# Minibinder substitutions against a probable nicotinate-nucleotide adenylyltransferase

The target is a probable nicotinate-nucleotide adenylyltransferase from an Opitutae bacterium, possibly one domain of the protein.

Target sequence: MPCDSTMPSSPDPSIHRIGFLGGTFDPIHQGHVSLALEAANAFSFQRVLLCPAYQAPLRDDQPFFSGEDRLAMVESVAANYSVLQTYDYEIRKQKTCYTFETLQSVQRDYPQSKVFLLIGDDQFIQFDKWKFNQKIMEHFDLLVFNRNQDNSSSEDHCNFPKDKIHFLQNDFFSHSSTEVRNLIKRGLEIKSLLHPSVYNYMKQKQLIPSKAQ

The binder is a helical, 94-residue minibinder, starting from: EEPPSDAALALLAAYRAAELASKDPEERRRFLRRFVRRYRRRLKNPSPAARELFSLSDDERERRGRRYLRKYGRAARKSRRYRAFFRFALALLR

This is the structural model for those sequences.
């Protein structure tokens, strides 16, 4: 065993290519996991950082699960896959973060790595409206993944350097965090939609009704 | 060079999935054994390359998978055939 239990989160010099997947993860589901692993395979990432977003208290749409629980659930999945790692920057900031600021934090933690921002095709269509979009493209690459079946016009919105925009050949998401949340509220079966570690976390923390067990 | 056989792509995909999941060689070997068992069940008339894969020890499967990962570039791992095997392997990681 490498010096195992005491290794800090310091950068591994063999980590040259990093994927970054932001999201609310409310909760993380098997679609997120499969996406991260497919991206790591296709683009040779040594790490895919899973970064739960913080949602400001002033927004109407508060997350269903607390930031602490969402972070713990993401960590429970990441612990099962050496390529996956939780990135807690936005939860610890306790405010809505601009993506560029979070990516700068990632780059400081991994100064010798090339960082790829993973965004859905629906987000890519709107990317020219993102705050700091030009700064993001100056320093980072995009990896655009399929989220919607009929988003064939995403190419038409590309006014950024083509060599820094990549497309993942993935199946569209059939899983949704909204579906999981709705099933929980109705006391219906959710086990098959979740990674076992997430389901076990929810049971242990009594985040699902005892009738739905 | 000859294009890789289905058996080679299957082993490459399984090794890559195991590598993404674990840095522990023993865990990877156990996963490869499970993958081969399940892959074998799906074949009615295995090719000579598949039969060779089935006969390999766990150690040899891991060594060969690692060699294939070094040998094949990112383009091969984006191919339709490879991706199908990779998704099959991912389903077994649950």
């Amino acid at each position: 065993m490498p010096c195992d239990s005491t290794m800090p989160s310091s950068p591994d010099p063999s980590i040259h290519r990093i994927g970054f997947l932001g999201g609310t993860f409310d909760p993380i589901h098997q679609g997120h996991v499969s996406l991260a692993l497919e991206a790591a395979n296709a683009f040779s990432f040594q790490r895919v950082l899973l970064c739960p977003a913080y949602q400001a208290p002033l927004r109407d749409d508060q997350p269903f699960f607390s930031g602490e629980d969402r972070l713990a659930m993401v960590e429970s999945v990441a612990a099962n896959y050496s390529v996956l790692q939780t990135y807690d920057y936005e939860i610890r900031k306790q405010k809505t973060c601009y993506t560029f600021e979070t990516l700068q934090s990632v780059q400081r933690d991994y100064p010798q790595s090339k960082v790829f921002l993973l965004i859905g095709d629906d987000q890519f269509i709107q990317f020219d409206k993102w705050k700091f979009n030009q700064k993001i493209m100056e320093h980072f690459d995009l990896l655009v993944f399929n989220r919607n079946q009929d988003n064939s016009s995403s190419e038409d919105h590309c006014n950024f350097p083509k060599d820094k925009i990549h497309f993942l050949q993935n199946d569209f998401f059939s899983h949704s965090s909204t579906e999981v949340r709705n099933l929980i509220k109705r006391g219906l079966e959710i086990k098959s939609l979740l990674h076992p570690s997430v389901y076990n976390y929810m049971k242990q923390k009594q985040l699902i009704p005892s009738k739905a067990q | 060079e000859e294009p890789p056989s289905d058996a080679a792509l299957a082993l490459l995909a399984a090794y890559r999935a195991a590598e993404l999941a674990s840095k522990d060689p023993e865990e990877r070997r156990r996963f490869l054994r499970r993958f081969v068992r399940r892959y074998r069940r799906r074949l009615k008339n295995p090719s000579p390359a598949a039969r060779e894969l089935f006969s390999l020890s766990d150690d040899e499967r891991e060594r060969r998978g690692r060699r294939y990962l070094r040998k094949y570039g990112r383009a091969a791992r984006k191919s339709r055939r490879y991706r199908a095997f990779f998704r099959f392997a991912l389903a077994l990681l649950r």

The site centres on the target helix carrying Q30, V33, S34, L37, E38, A40, N41 and A42. Around it lie the target's N80–V83 and Q169–D171 segments, R47 and H195. All structures here are computed, and every verdict on binding comes from a prediction of the interface, not a measurement. Each mutant is compared with the parent sequence, the best design up to that point.

## L20I, R74H, R87K and L90Y

This mutant is predicted to bind far worse and is dropped. In the parent, binder L20 rests on target A40, N41 and V83, L90 covers target L37, and R87 forms salt bridges with target E38 and D171. Binder R74 sits near the like-charged target R17. The mutant cannot be placed reliably, so no single substitution can be blamed.

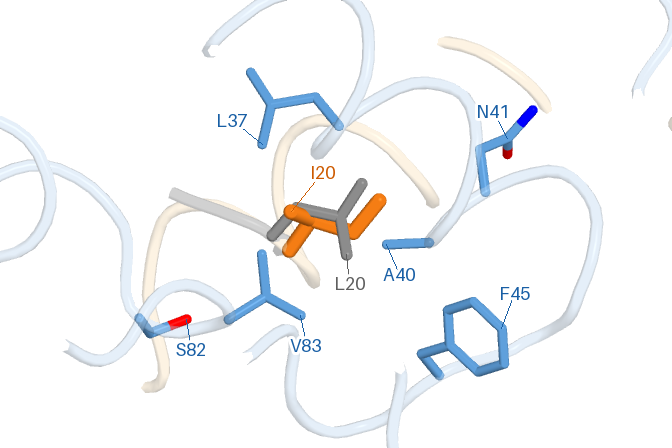
L20I near target A40, N41 and V83, with the old side chain gray, the new one orange and target residues blue. Dashes in these pictures mark polar contacts in a single prediction; the description keeps to bonds found in a majority of the models.

## R94L

The modelled interface improves greatly, and R94L enters the parent sequence. The binder's terminal arginine only grazes target Q30 and P196, whereas leucine packs against target V33 and S34. A nonpolar side chain probably covers this part of the helix better than a long, charged one.

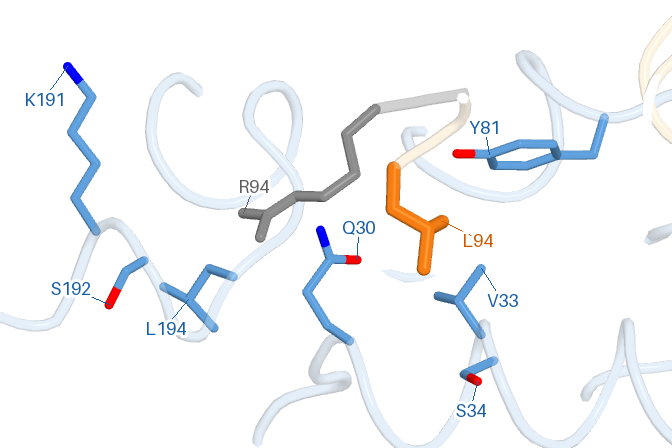
R94L beside target Q30, V33, S34 and Y81.

## A21Y, K23R, R74E and L93V

Together these score below the parent, which stays. Binder Y21 and V93 both pack on target Y81. Binder R23 adds a hydrogen bond to the target S82 backbone but remains near the positive target R47, while E74 removes the like-charge pairing with target R17. These apparently favorable changes do not explain the decline.

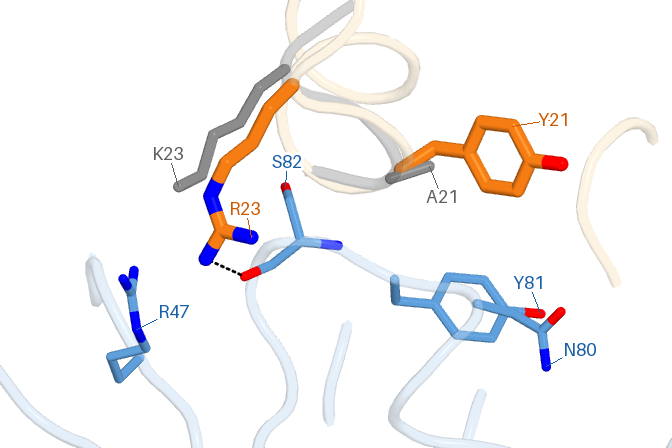
A21Y and K23R with target R47, Y81 and S82.

## L90F

L90F is predicted to be strongly deleterious and is not kept. Binder L90 packs on target L37, but with phenylalanine no dependable pose emerges. Since the mutant carrying L90Y behaves likewise, there may be too little room for an aromatic ring.

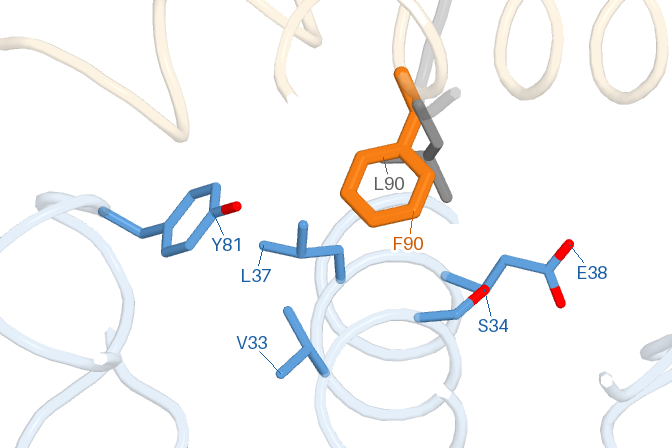
L90F among target V33, S34, L37 and E38.

## A21Y, E26A, A84R and L94A

The mutant is predicted to bind worse, leaving the parent unchanged. Binder Y21 again reaches target Y81, and positions 26 and 84 have no lasting target contact before or after. Binder A94 gives up the packing on target V33 and S34 and just brushes Q30, a plausible but unisolated cause.

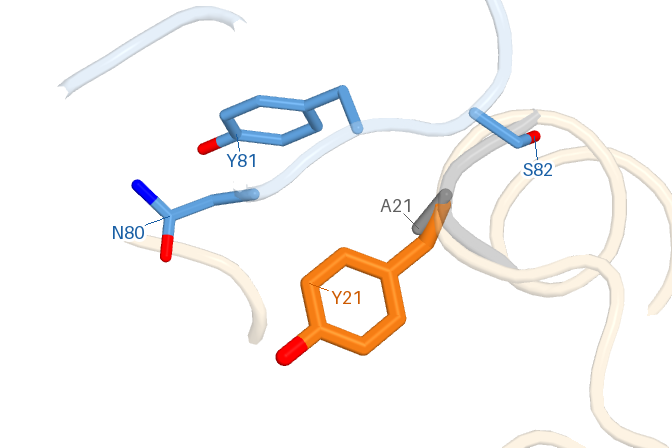
A21Y next to target N80, Y81 and S82.

## R16W, R77Y and L90T

The modelled interface deteriorates, and the set is discarded. Binder W16 still packs on target N41 but lacks arginine's hydrogen bond to the target A40 backbone. Binder Y77 trades hydrogen bonds with target N41 and S44 for one with E38, plus packing on E38, A42 and L168. The smaller binder T90 still touches target L37, while L94 loses target S34. The cost cannot be divided among the three.

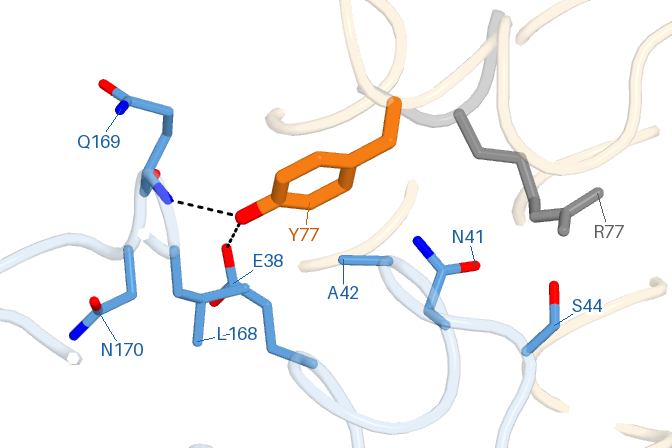
R77Y with target E38, N41, A42, S44 and L168.

## L20R

This substitution scores far below the parent and is rejected. Binder L20 nestles against target A40, N41 and V83, with its backbone hydrogen-bonded to target S82 and V83. The arginine mutant has no trustworthy pose, perhaps because a long, charged side chain fits poorly in this largely nonpolar recess.

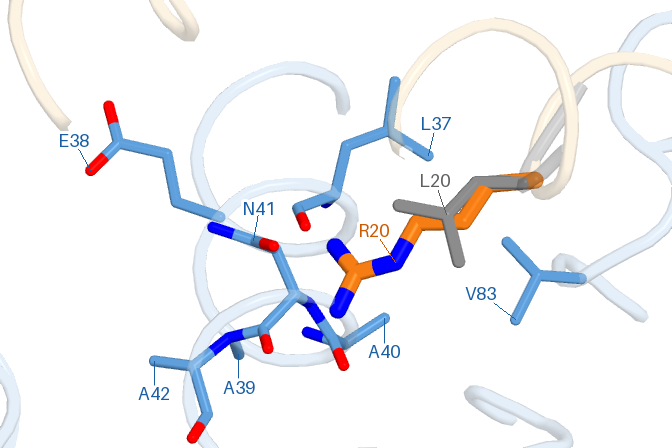
L20R laid onto the parent's pose, near target L37, A40, N41 and V83.

## R16Y, R74A and F86E

Predicted binding is far worse, so the parent stands. The substitutions remove binder R16, which bonds to the target A40 backbone, R74 near target R17, and the F86 ring lying across target L37, E38 and N41. No reliable complex is modelled. A glutamate facing target L37 and the acidic E38 is a reasonable suspect, though it is not tested alone.

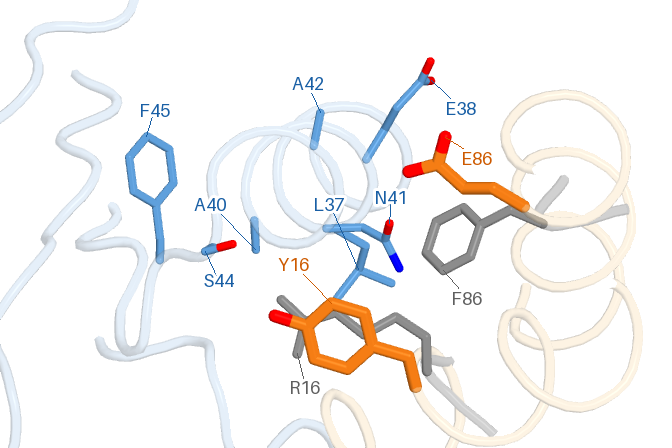
R16Y and F86E with target L37, E38, A40 and N41.

## L20A

L20A is predicted to be strongly deleterious and is set aside. Its pose is uncertain, but a methyl group presumably cannot fill the space leucine occupies against target A40, N41 and V83. Taken with L20R and the mutant containing L20I, this suggests a need for leucine's size and shape as well as its hydrophobicity.

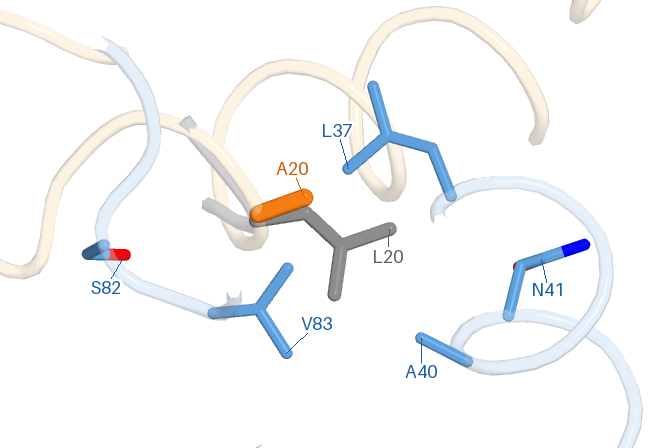
L20A near target A40, N41, S82 and V83.

## L93V

On its own, L93V scores below the parent and is not adopted. Binder L93 hardly meets target Y81, while valine packs on it and gains a backbone hydrogen bond. The contacts do not explain the result, although valine's lower helix propensity might contribute.

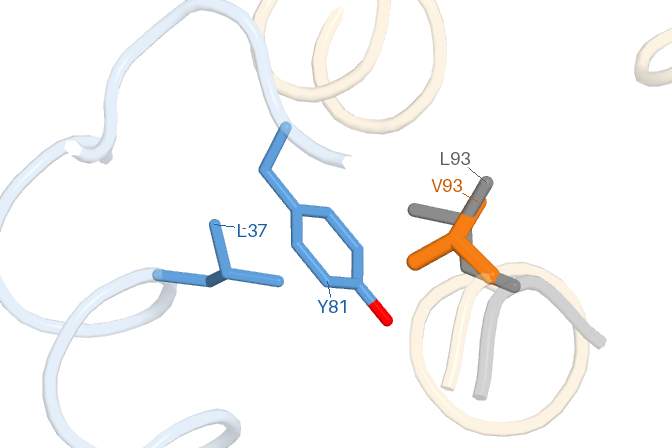
L93V beside target L37 and Y81.

## R16N, R74E and L94Q

This combination is predicted to bind worse and goes no further. Binder N16 loses the bond to target A40 and scarcely reaches N41, and E74 only skims target S44. Binder Q94 replaces packing on target V33 and S34 with a hydrogen bond to S34, which may be a poor exchange for nonpolar coverage.

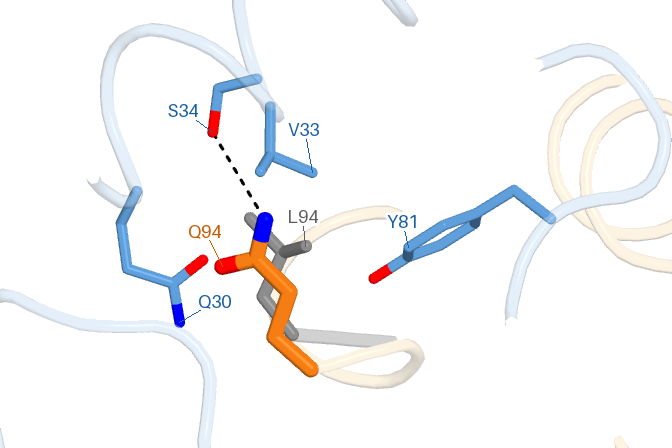
L94Q with target Q30, V33, S34 and Y81.

## R16E, R74K, R87K and L93K

The modelled interface deteriorates sharply, and the parent is retained. Binder E16 and K74 make only marginal contact. Binder K87 forms a salt bridge with target D171 in place of arginine's with E38, and K93 packs on target P196. Binder L20 also loses target A40, and L94 loses target V33 and S34, suggesting that the disturbance spreads to the hydrophobic anchors.

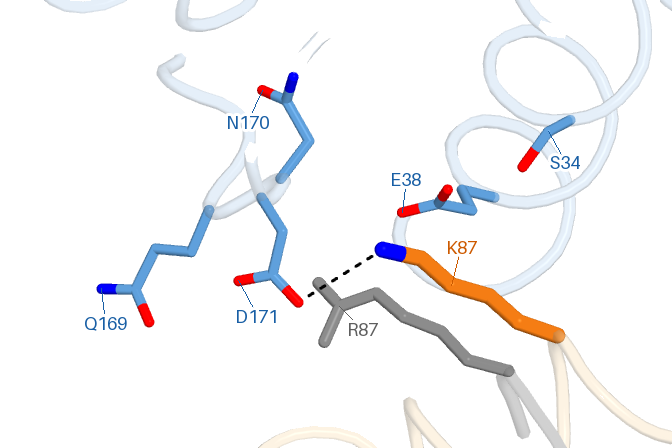
R87K near target E38, Q169 and D171.

## R16F

R16F is predicted to be deleterious and is left out. Phenylalanine keeps the packing on target N41 but cannot donate arginine's hydrogen bond to the target A40 backbone. As with tryptophan here, a ring appears to be a poor replacement at this polar helix end.

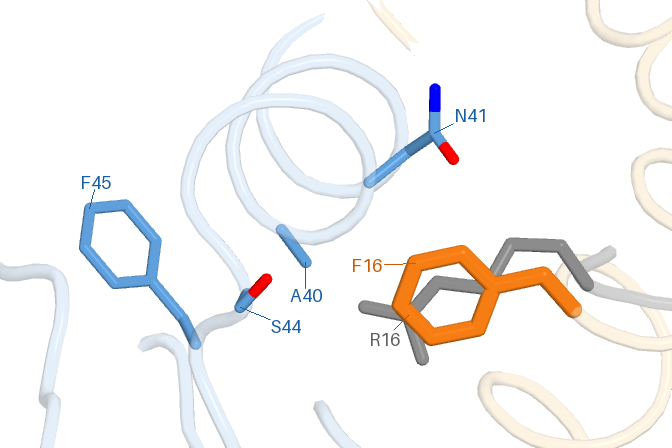
R16F with target A40, N41, S44 and F45.

## R16S, E27A, R77P and A91S

The mutant scores above the parent, and all four substitutions are carried forward. Binder S16 hydrogen-bonds to target N41 instead of the A40 backbone, so that backbone bond is dispensable in this setting. Binder P77 exchanges hydrogen bonds with target N41 and S44 for packing on A42. Positions 27 and 91 make no steady target contact. Elsewhere, binder R83 gains packing on target Q169, and R74 is no longer near target R17. The benefit belongs to the set as a whole.

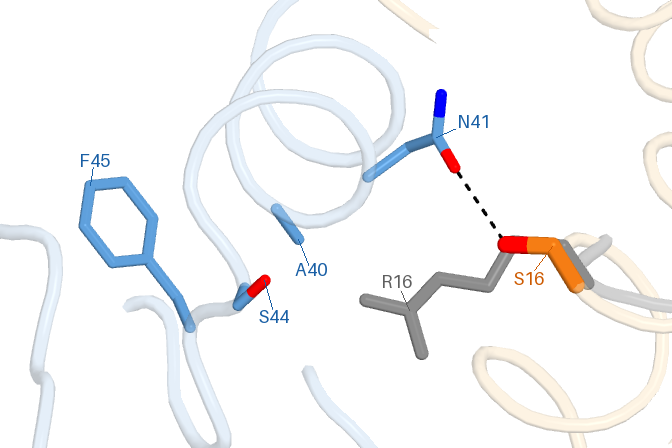
R16S beside target A40, N41, S44 and F45.

## S16K, E19H and R61Y

These are predicted to be deleterious together, and none is kept. Binder K16 packs on target N41 and adds a bond to its backbone, H19 gains a backbone hydrogen bond with target S82, and position 61 stays off the interface. Binder P77 loses target A42, but the contacts offer no clear explanation.

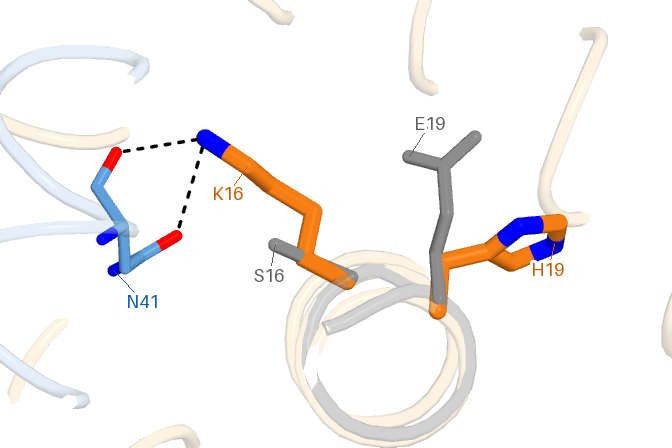
S16K and E19H, with target N41.

## S16N, A50E, P77R and L94Q

This mutant is predicted to bind far worse and is abandoned. Binder N16 loses the hydrogen bond to target N41, and R77 trades packing on target A42 for a bond to S44. Binder Q94 leaves target V33 and S34, and position 50 has no steady target contact. Binder R74 is again near target R17, and L93 loses a backbone bond to target Y81. Several small losses may add up.

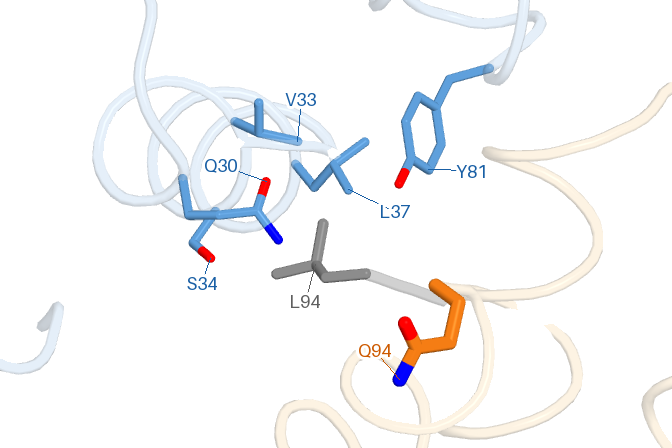
L94Q among target Q30, V33, S34, L37 and Y81.

## A17L, R38A and R74P

The modelled interface improves, making this the new parent sequence. Binder L17 reaches target L37, which alanine does not, and L93 gains packing on target Y81. Binder positions 38 and 74 have no steady target contact. Hydrogen bonds are lost from binder S16 to target N41, L20 to target S82, and R87 to target Q169. Added nonpolar packing may outweigh these losses, though A17L is not isolated.

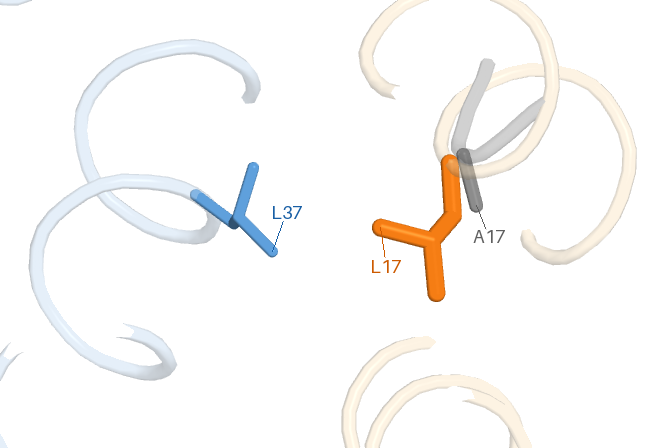
A17L next to target L37.

## S22I, Y82N and F86H

The mutant scores far below the parent and is dropped. Binder I22 loses a faint contact with target S82, and N82 gives up tyrosine's packing and hydrogen bond with target N41. Binder H86 bonds to and packs on target N41 but no longer covers L37 or E38. Binder L17 also loses target L37, although S16 regains its bond to target N41. Uncovering target L37 probably contributes.

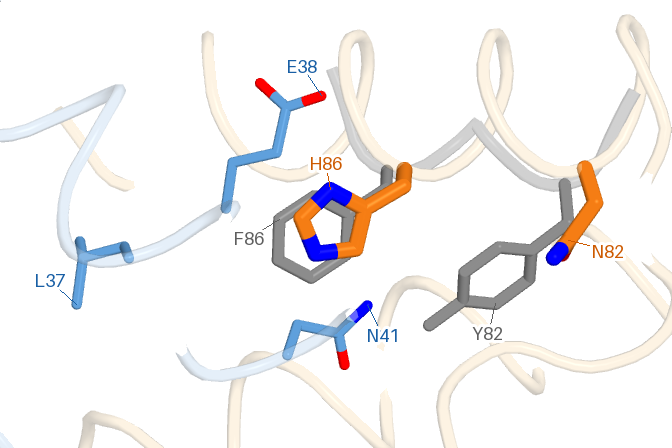
F86H and Y82N with target L37, E38 and N41.

## The final design and what the target favors

The best design carries R16S, A17L, E27A, R38A, R74P, R77P, A91S and R94L. It has a confidently modelled interface and is predicted to bind far better than the start.

Final sequence: EEPPSDAALALLAAYSLAELASKDPEARRRFLRRFVRAYRRRLKNPSPAARELFSLSDDERERRGRRYLRKYGPAAPKSRRYRAFFRFALSLLL

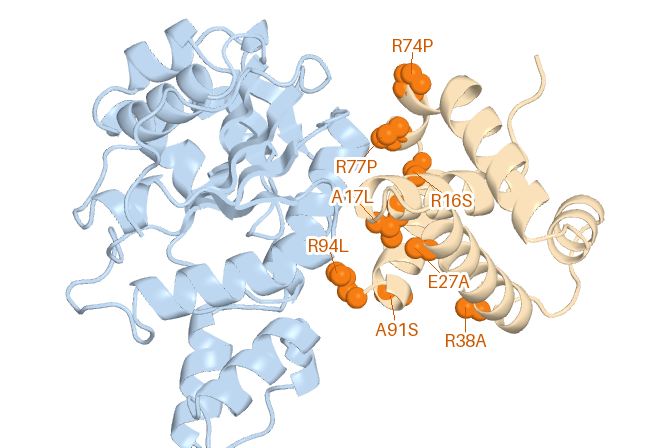
The final complex, with the target pale blue, the binder pale orange and side chains that differ from the start as orange spheres.

The predictions favor nonpolar coverage of the target helix. Single substitutions support leucine at binder position 20 against target A40, N41 and V83, at 90 against target L37, at 93 beside target Y81, and at 94 against target V33 and S34. Combined substitutions suggest, less firmly, leucine at binder 17 and phenylalanine at 86 over target L37, tyrosine at 82 on target N41, and arginine at 87 for target E38 and D171. Serine at binder 16 and proline at 77 are supported only as part of a set.

The predictions disfavor shrinking or charging binder position 20, aromatic rings at 16 or 90, valine at 93, and probably polar side chains at 86 or 94. In these models, extra hydrogen bonds do not appear to repay lost hydrophobic packing.